The target was a Nif11 domain-containing protein from Cyanophyceae.

Target sequence: MSSQVAQFHQQVLQDRTLVEQLRTAGNFQGFVHLTVKLGKEHGYNFTQREVETYVRRNMLTLIRQFS

Starting nanobody, numbered sequentially: EVQLVESGGGLVQAGGSLRLSCAASGFSMRNSIVYWYRQAPGKEREWVAAINKLLMAAYADSVKGRFTISRDNSKNTVYLQMNSLKPEDTAVYYCNVEVLFRSGGSENYWGQGTQVTVSS

The predicted pose of the binder on its target:
Amino acid sequence: MSSQVAQFHQQVLQDRTLVEQLRTAGNFQGFVHLTVKLGKEHGYNFTQREVETYVRRNMLTLIRQFS
Amino acid sequence: EVQLVESGGGLVQAGGSLRLSCAASGFSMRNSIVYWYRQAPGKEREWVAAINKLLMAAYADSVKGRFTISRDNSKNTVYLQMNSLKPEDTAVYYCNVEVLFRSGGSENYWGQGTQVTVSS
């Protein structure tokens, strides 16, 4: 089963507004916090720790997507 | 004039530490991705670490837990803190700055490299 963070990541890639919102985070912790907030607003239930774990496993991809 | 200058290399004994700097002038690193690469004699250049404007950082498996990349936009500089150095870390270290444009595309700047030598 795909994690909810992975599912939200795919949704973000289909929505330019979400990508641009996440790009406004000022640092990594801000990015994680905003991801949890936006995920909840879009019907997901994942934590900061789950986002941090996902990001570490996918860091090179995410670095370019949110630059 | 656009310049990207690495510094901080040197000779150090195994187990020691060094801090590399990559300082930019003539352009801002604020909206860039900064990479560290290294190249040992007779080997291909390999990626070591990267950091973006959100301070999201990634590392090659060979350096995880020992190296830390950081940036200070007020000094237009990126650092690579290298701890627990091993002889296999011996290489010329290069920084590469990729400046991304909103219109698409990017420009890449490379420094001249700084030598790191780790003796046993």

The structures and binding effects described here, however plausible, were all computed rather than measured.

The first candidate changed the nanobody's isoleucine 33 to lysine in CDR1 and leucine 100 to arginine in CDR3. Ile33 had rested against the target's Ile63, Arg64 and Ser67, and Leu100 against Ser67. The pair was predicted to be deleterious. No reliable binding pose emerged, perhaps because two positive charges now sat near Arg64.

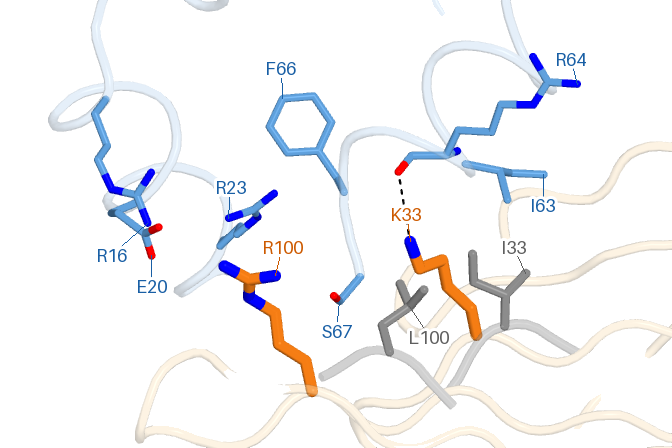
Isoleucine 33 to lysine and leucine 100 to arginine near the target's Ile63, Arg64 and Ser67, with old side chains gray, new ones orange and target residues blue. These views use one predicted model apiece and draw its polar contacts as dashes; the text follows the consensus of the predictions, so the two can differ.

In CDR2, asparagine 52 to tyrosine replaced a residue that lay against the target's Ile63 and hydrogen-bonded to its backbone. This was expected to reduce affinity. The pose became uncertain, and a bulky ring probably could not reproduce that close polar contact.

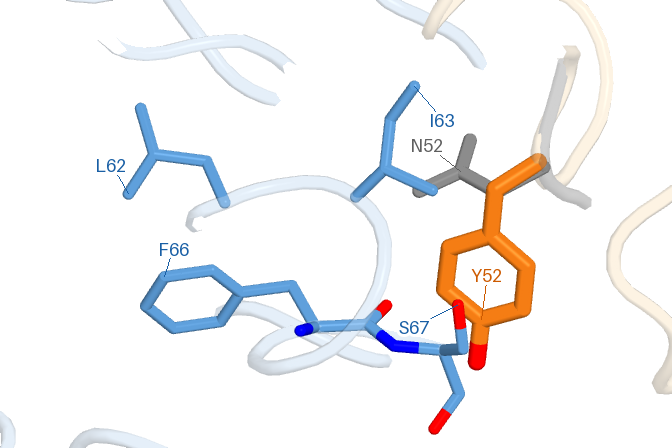
Asparagine 52 to tyrosine, overlaid on the earlier pose, with the target's Ile63 and Phe66.

Nearby, alanine 50 only grazed the target's Leu60 and Ile63. Changing it to leucine was predicted to destabilize the complex. The nanobody could not be placed with confidence, suggesting little spare room there.

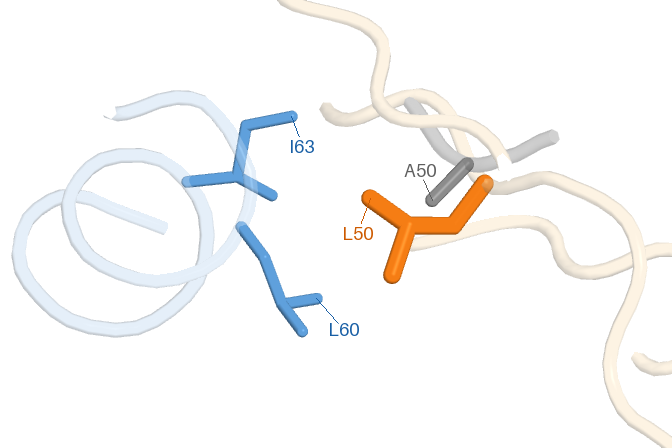
Alanine 50 to leucine beside the target's Leu60 and Ile63.

Another candidate combined tyrosine 35 to glutamine in CDR1 with methionine 56 to phenylalanine in CDR2. Tyr35 had hydrogen-bonded to the target's Arg64, while Met56 touched Met59, Leu62 and Ile63. Expected to be a stronger binder, this became the parent sequence. Gln35 hardly reached Arg64, but Phe56 kept methionine's partners and added the target's Phe28, Phe31 and Val55, apparently filling a hydrophobic pocket. Elsewhere, the nanobody's Lys53 gained contact with Arg23, and its Ile33 lost Ile63.

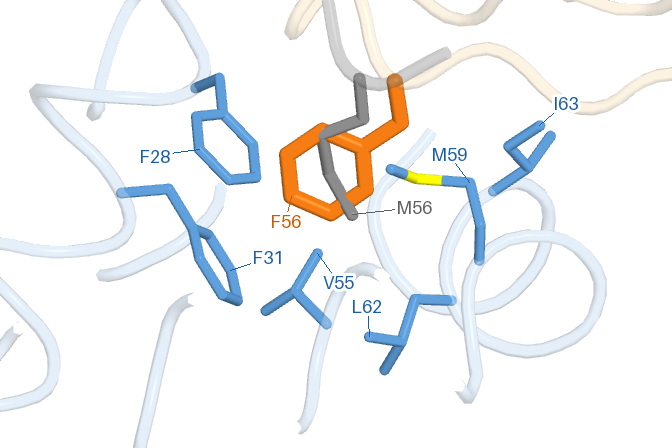
Methionine 56 to phenylalanine among the target's Phe28, Phe31, Val55, Met59, Leu62 and Ile63.

Three substitutions then came together: isoleucine 33 to arginine, asparagine 52 to lysine and leucine 55 to asparagine. Ile33 touched the target's Arg64 and Ser67, Asn52 hydrogen-bonded to the backbone of Ile63 and Phe66, and Leu55 brushed Asn27. The set was predicted to be strongly deleterious. No dependable pose remained, and both the added positive charge and the removal of Asn52's hydrogen bonds were plausible causes.

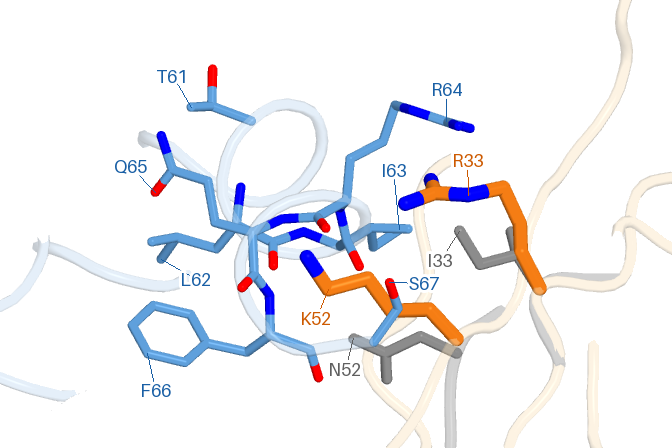
Asparagine 52 to lysine and isoleucine 33 to arginine, overlaid on the earlier pose, near the target's Ile63, Arg64 and Phe66.

Phenylalanine 56 to methionine was tried alone, at the position nestled between the target's Phe28, Phe31 and Met59. A weaker binder was expected, and the pose was no longer well defined. With Gln35 still present, this pointed to the aromatic ring as the source of the earlier gain.

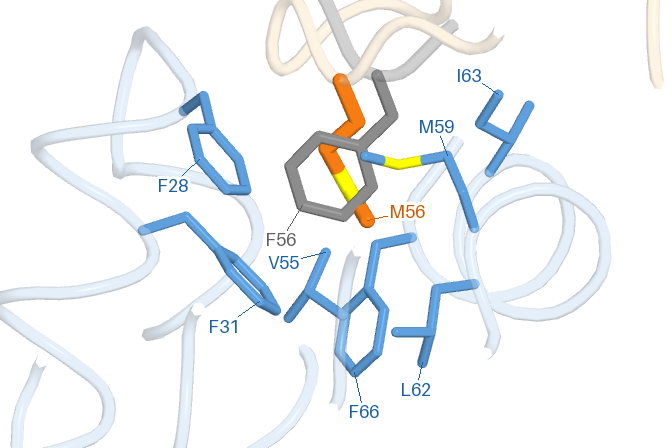
Phenylalanine 56 to methionine with the target's Phe28, Phe31 and Met59.

The next candidate paired isoleucine 33 to leucine with alanine 57 to methionine in CDR2. Ile33 lay against the target's Arg64 and Ser67, and Ala57 skimmed Met59 and Ile63. Together they were predicted to stabilize the complex, and both were carried forward. Leu33 kept Arg64 and traded Ser67 for Ile63, plausibly a better match for a nonpolar side chain. Met57 stayed peripheral, though its contribution could not be separated.

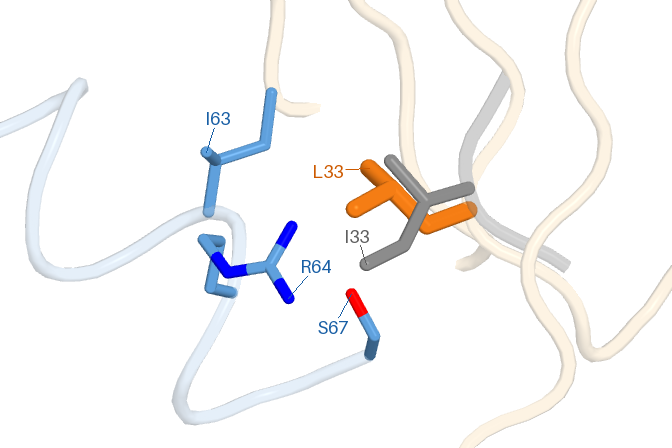
Isoleucine 33 to leucine beside the target's Ile63, Arg64 and Ser67.

Glutamine 35 to tyrosine was then joined with leucine 100 to glycine. Gln35 had made only glancing contact with the target's Arg64, and Leu100 had leaned on Ser67. The combination was predicted to be neutral, so the parent sequence stood. Tyr35 regained its hydrogen bond to Arg64 while Gly100 made no lasting contact, and the two effects may have canceled.

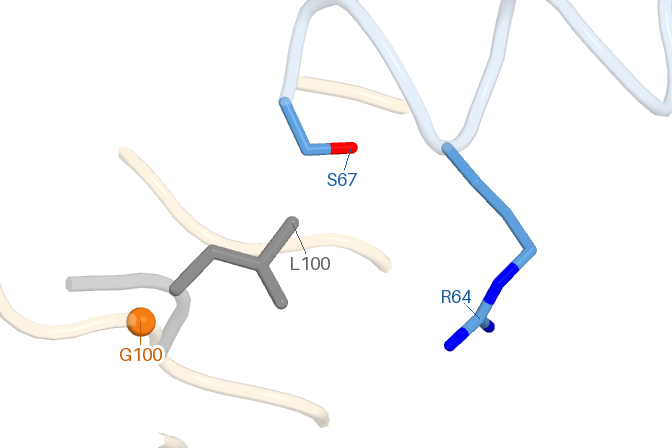
Leucine 100 to glycine near the target's Arg64 and Ser67.

Glutamine 35 to tyrosine and leucine 100 to glycine were tried again, now with glutamate 107 to threonine, at a CDR3 position that had no steady target contact. The trio was expected to enhance affinity and entered the parent sequence. Tyr35 only brushed the target's Arg64, and neither Gly100 nor Thr107 held a contact, but the nanobody's Phe101 settled against Arg64 and Ser67. As the sole difference from the previous candidate, Thr107 seemed to tip the balance, possibly by letting the loop rearrange.

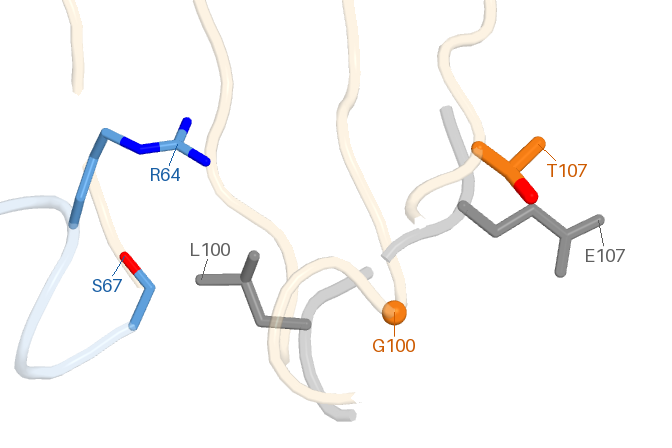
Leucine 100 to glycine and glutamate 107 to threonine, with the target's Arg64 and Ser67.

A further candidate carried tyrosine 35 to phenylalanine, methionine 57 to valine and arginine 102 to methionine. Tyr35 lightly touched the target's Arg64, Met57 grazed Met59 and Ile63, and Arg102 in CDR3 had no regular partner. It was expected to be a much weaker binder. The contacts stayed essentially the same and did not explain the drop.

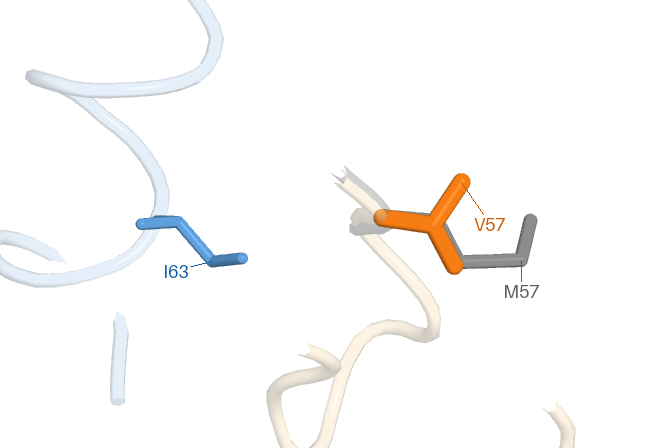
Methionine 57 to valine near the target's Ile63.

Lysine 53 to tyrosine altered a CDR2 residue lying against the target's Arg23 and Ser67. The prediction was a sharp reduction in affinity. No convincing pose was found, perhaps because a rigid ring could not fit where the slender, flexible lysine had.

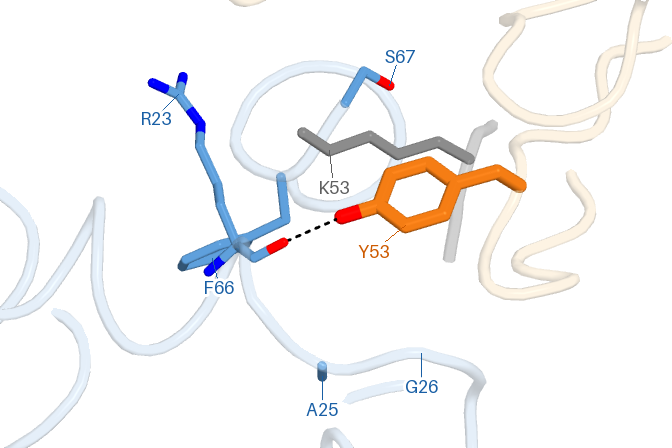
Lysine 53 to tyrosine with the target's Arg23 and Ser67.

In CDR3, phenylalanine 101 to threonine replaced the ring resting on the target's Arg64 and Ser67. This substitution was predicted to be deleterious. Thr101 kept neither contact, probably being too short to cover that surface.

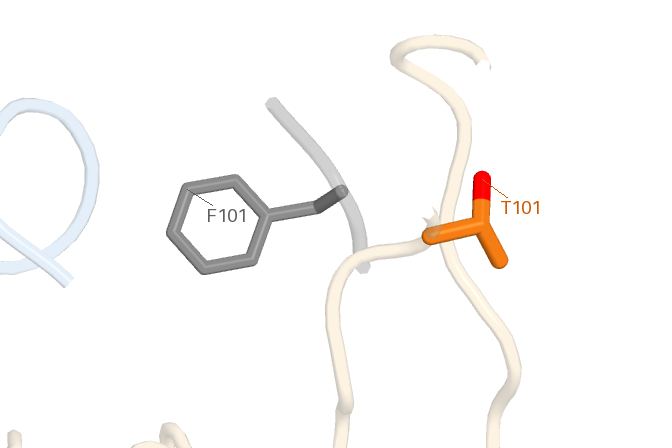
Phenylalanine 101 to threonine, with the old binder overlaid on the new pose and no target residue close enough to draw.

Arginine 102 to glutamate reversed the charge of a nanobody residue with no persistent target contact. It was predicted to be beneficial and joined the parent sequence. Glu102 also lacked a partner, so contacts offered no explanation, although longer-range attraction to the target's Arg23 and Arg64 was conceivable.

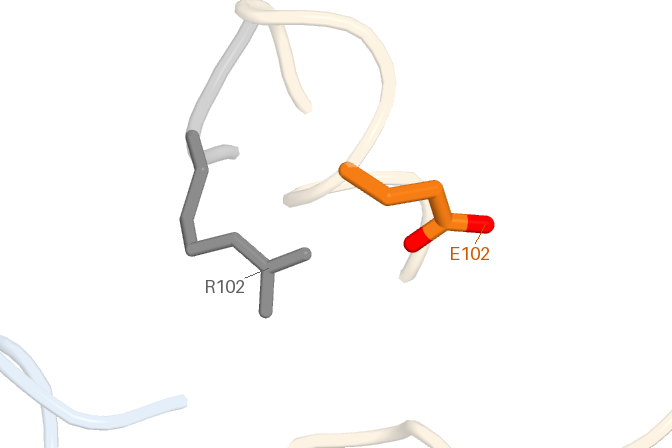
Arginine 102 to glutamate, with the old binder overlaid on the new pose and no target residue close enough to draw.

Phenylalanine 56 to methionine was next combined with glutamate 98 to alanine and phenylalanine 101 to tyrosine. Phe56 occupied the target's hydrophobic pocket, Glu98 in CDR3 formed a salt bridge with Arg64, and Phe101 covered Arg64 and Ser67. These substitutions were predicted to destabilize the complex severely. Met56 lost Phe28, Phe31 and Val55, Ala98 could not form the salt bridge, and Tyr101 merely skimmed Ser67. Any of these losses could have contributed.

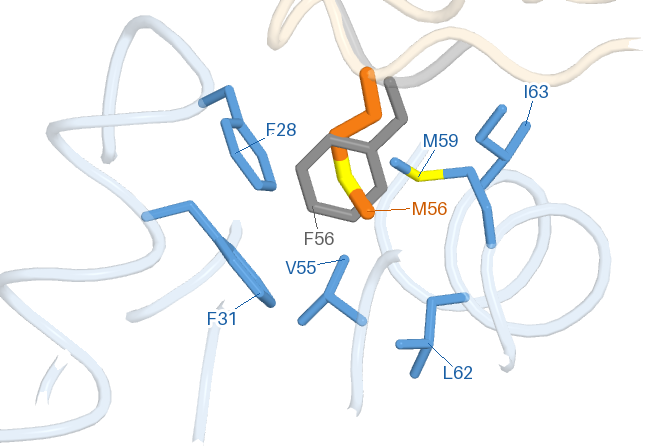
Phenylalanine 56 to methionine among the target's Phe28, Phe31, Val55 and Met59.

Another candidate brought together leucine 54 to phenylalanine and alanine 58 to valine in CDR2, plus phenylalanine 101 to tyrosine. Leu54 nestled against the target's Ala25, Gly26, Asn27 and Phe31, with a backbone-to-backbone hydrogen bond to Phe28. Ala58 brushed Met59, Leu60 and Ile63, and Phe101 lay on Arg64 and Ser67. Far lower affinity was expected. The pose could not be trusted, possibly because of crowding, though no single substitution could be blamed.

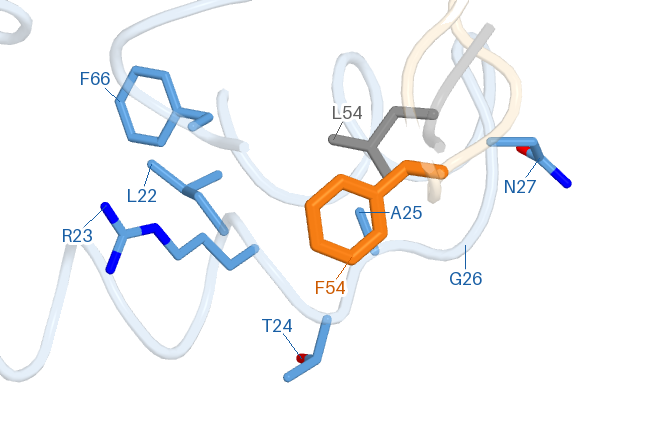
Leucine 54 to phenylalanine beside the target's Ala25, Gly26 and Asn27.

Alanine 50 to isoleucine enlarged a nanobody side chain that only just reached the target's Ile63. It was predicted to be highly deleterious. Ile50 did press against Ile63, and the nanobody gained a Tyr35 hydrogen bond to Arg64 and an Ala58 contact with Leu60, but its Leu33 lost Ile63. As with leucine here, the extra bulk may have disturbed the fit despite the new contacts.

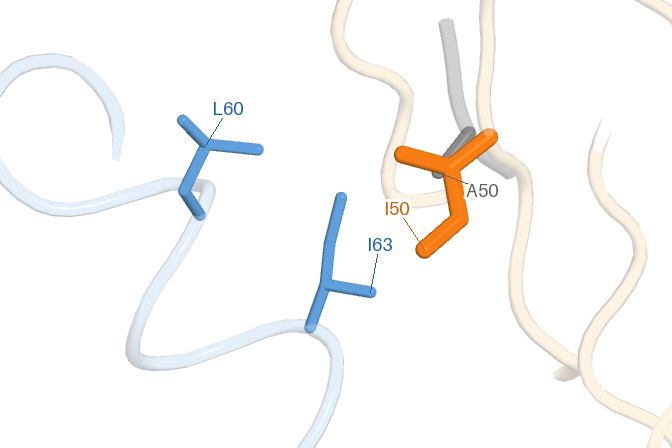
Alanine 50 to isoleucine beside the target's Leu60 and Ile63.

The best design overall carried Leu33, Phe56, Met57, Gly100, Glu102 and Thr107, with the original Tyr35 restored. It had a confidently modelled interface and was expected to be a much stronger binder than the starting nanobody.

Final sequence: EVQLVESGGGLVQAGGSLRLSCAASGFSMRNSLVYWYRQAPGKEREWVAAINKLLFMAYADSVKGRFTISRDNSKNTVYLQMNSLKPEDTAVYYCNVEVGFESGGSTNYWGQGTQVTVSS

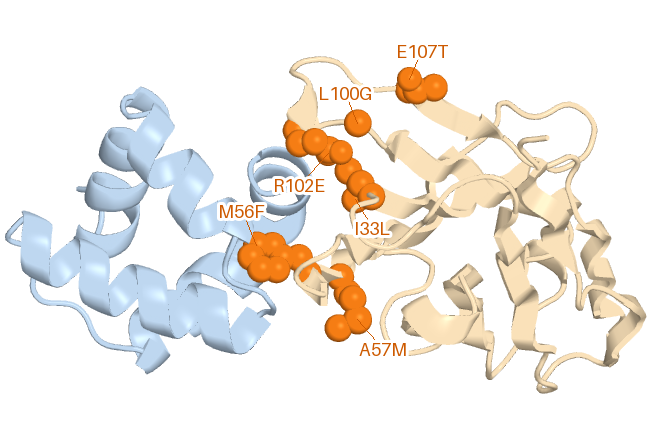
The final complex, with the target pale blue, the binder pale orange and side chains that differ from the start as orange spheres.

The predictions favored a binder anchored by CDR2, with phenylalanine at position 56 filling the pocket lined by the target's Phe28, Phe31, Val55, Met59, Leu62 and Ile63. Around it, the nanobody's Leu54 fitted against the target's loop at Ala25 to Asn27, its compact, polar Asn52 bonded to the backbone of Ile63, and its flexible Lys53 reached Arg23 and Ser67. The target's Arg64 was best met by an acidic Glu98, a nonpolar Leu33 and an aromatic Phe101, while the framework's Trp47 covered the target's Leu60. Away from direct contact, Glu102 and Thr107 were preferred.

The predictions disfavored enlarging the nanobody's Ala50, placing tyrosine at 52 or 53, and giving up the ring at 56 or 101. Positive charge at position 33 also looked worth avoiding, although it was only tested alongside other substitutions.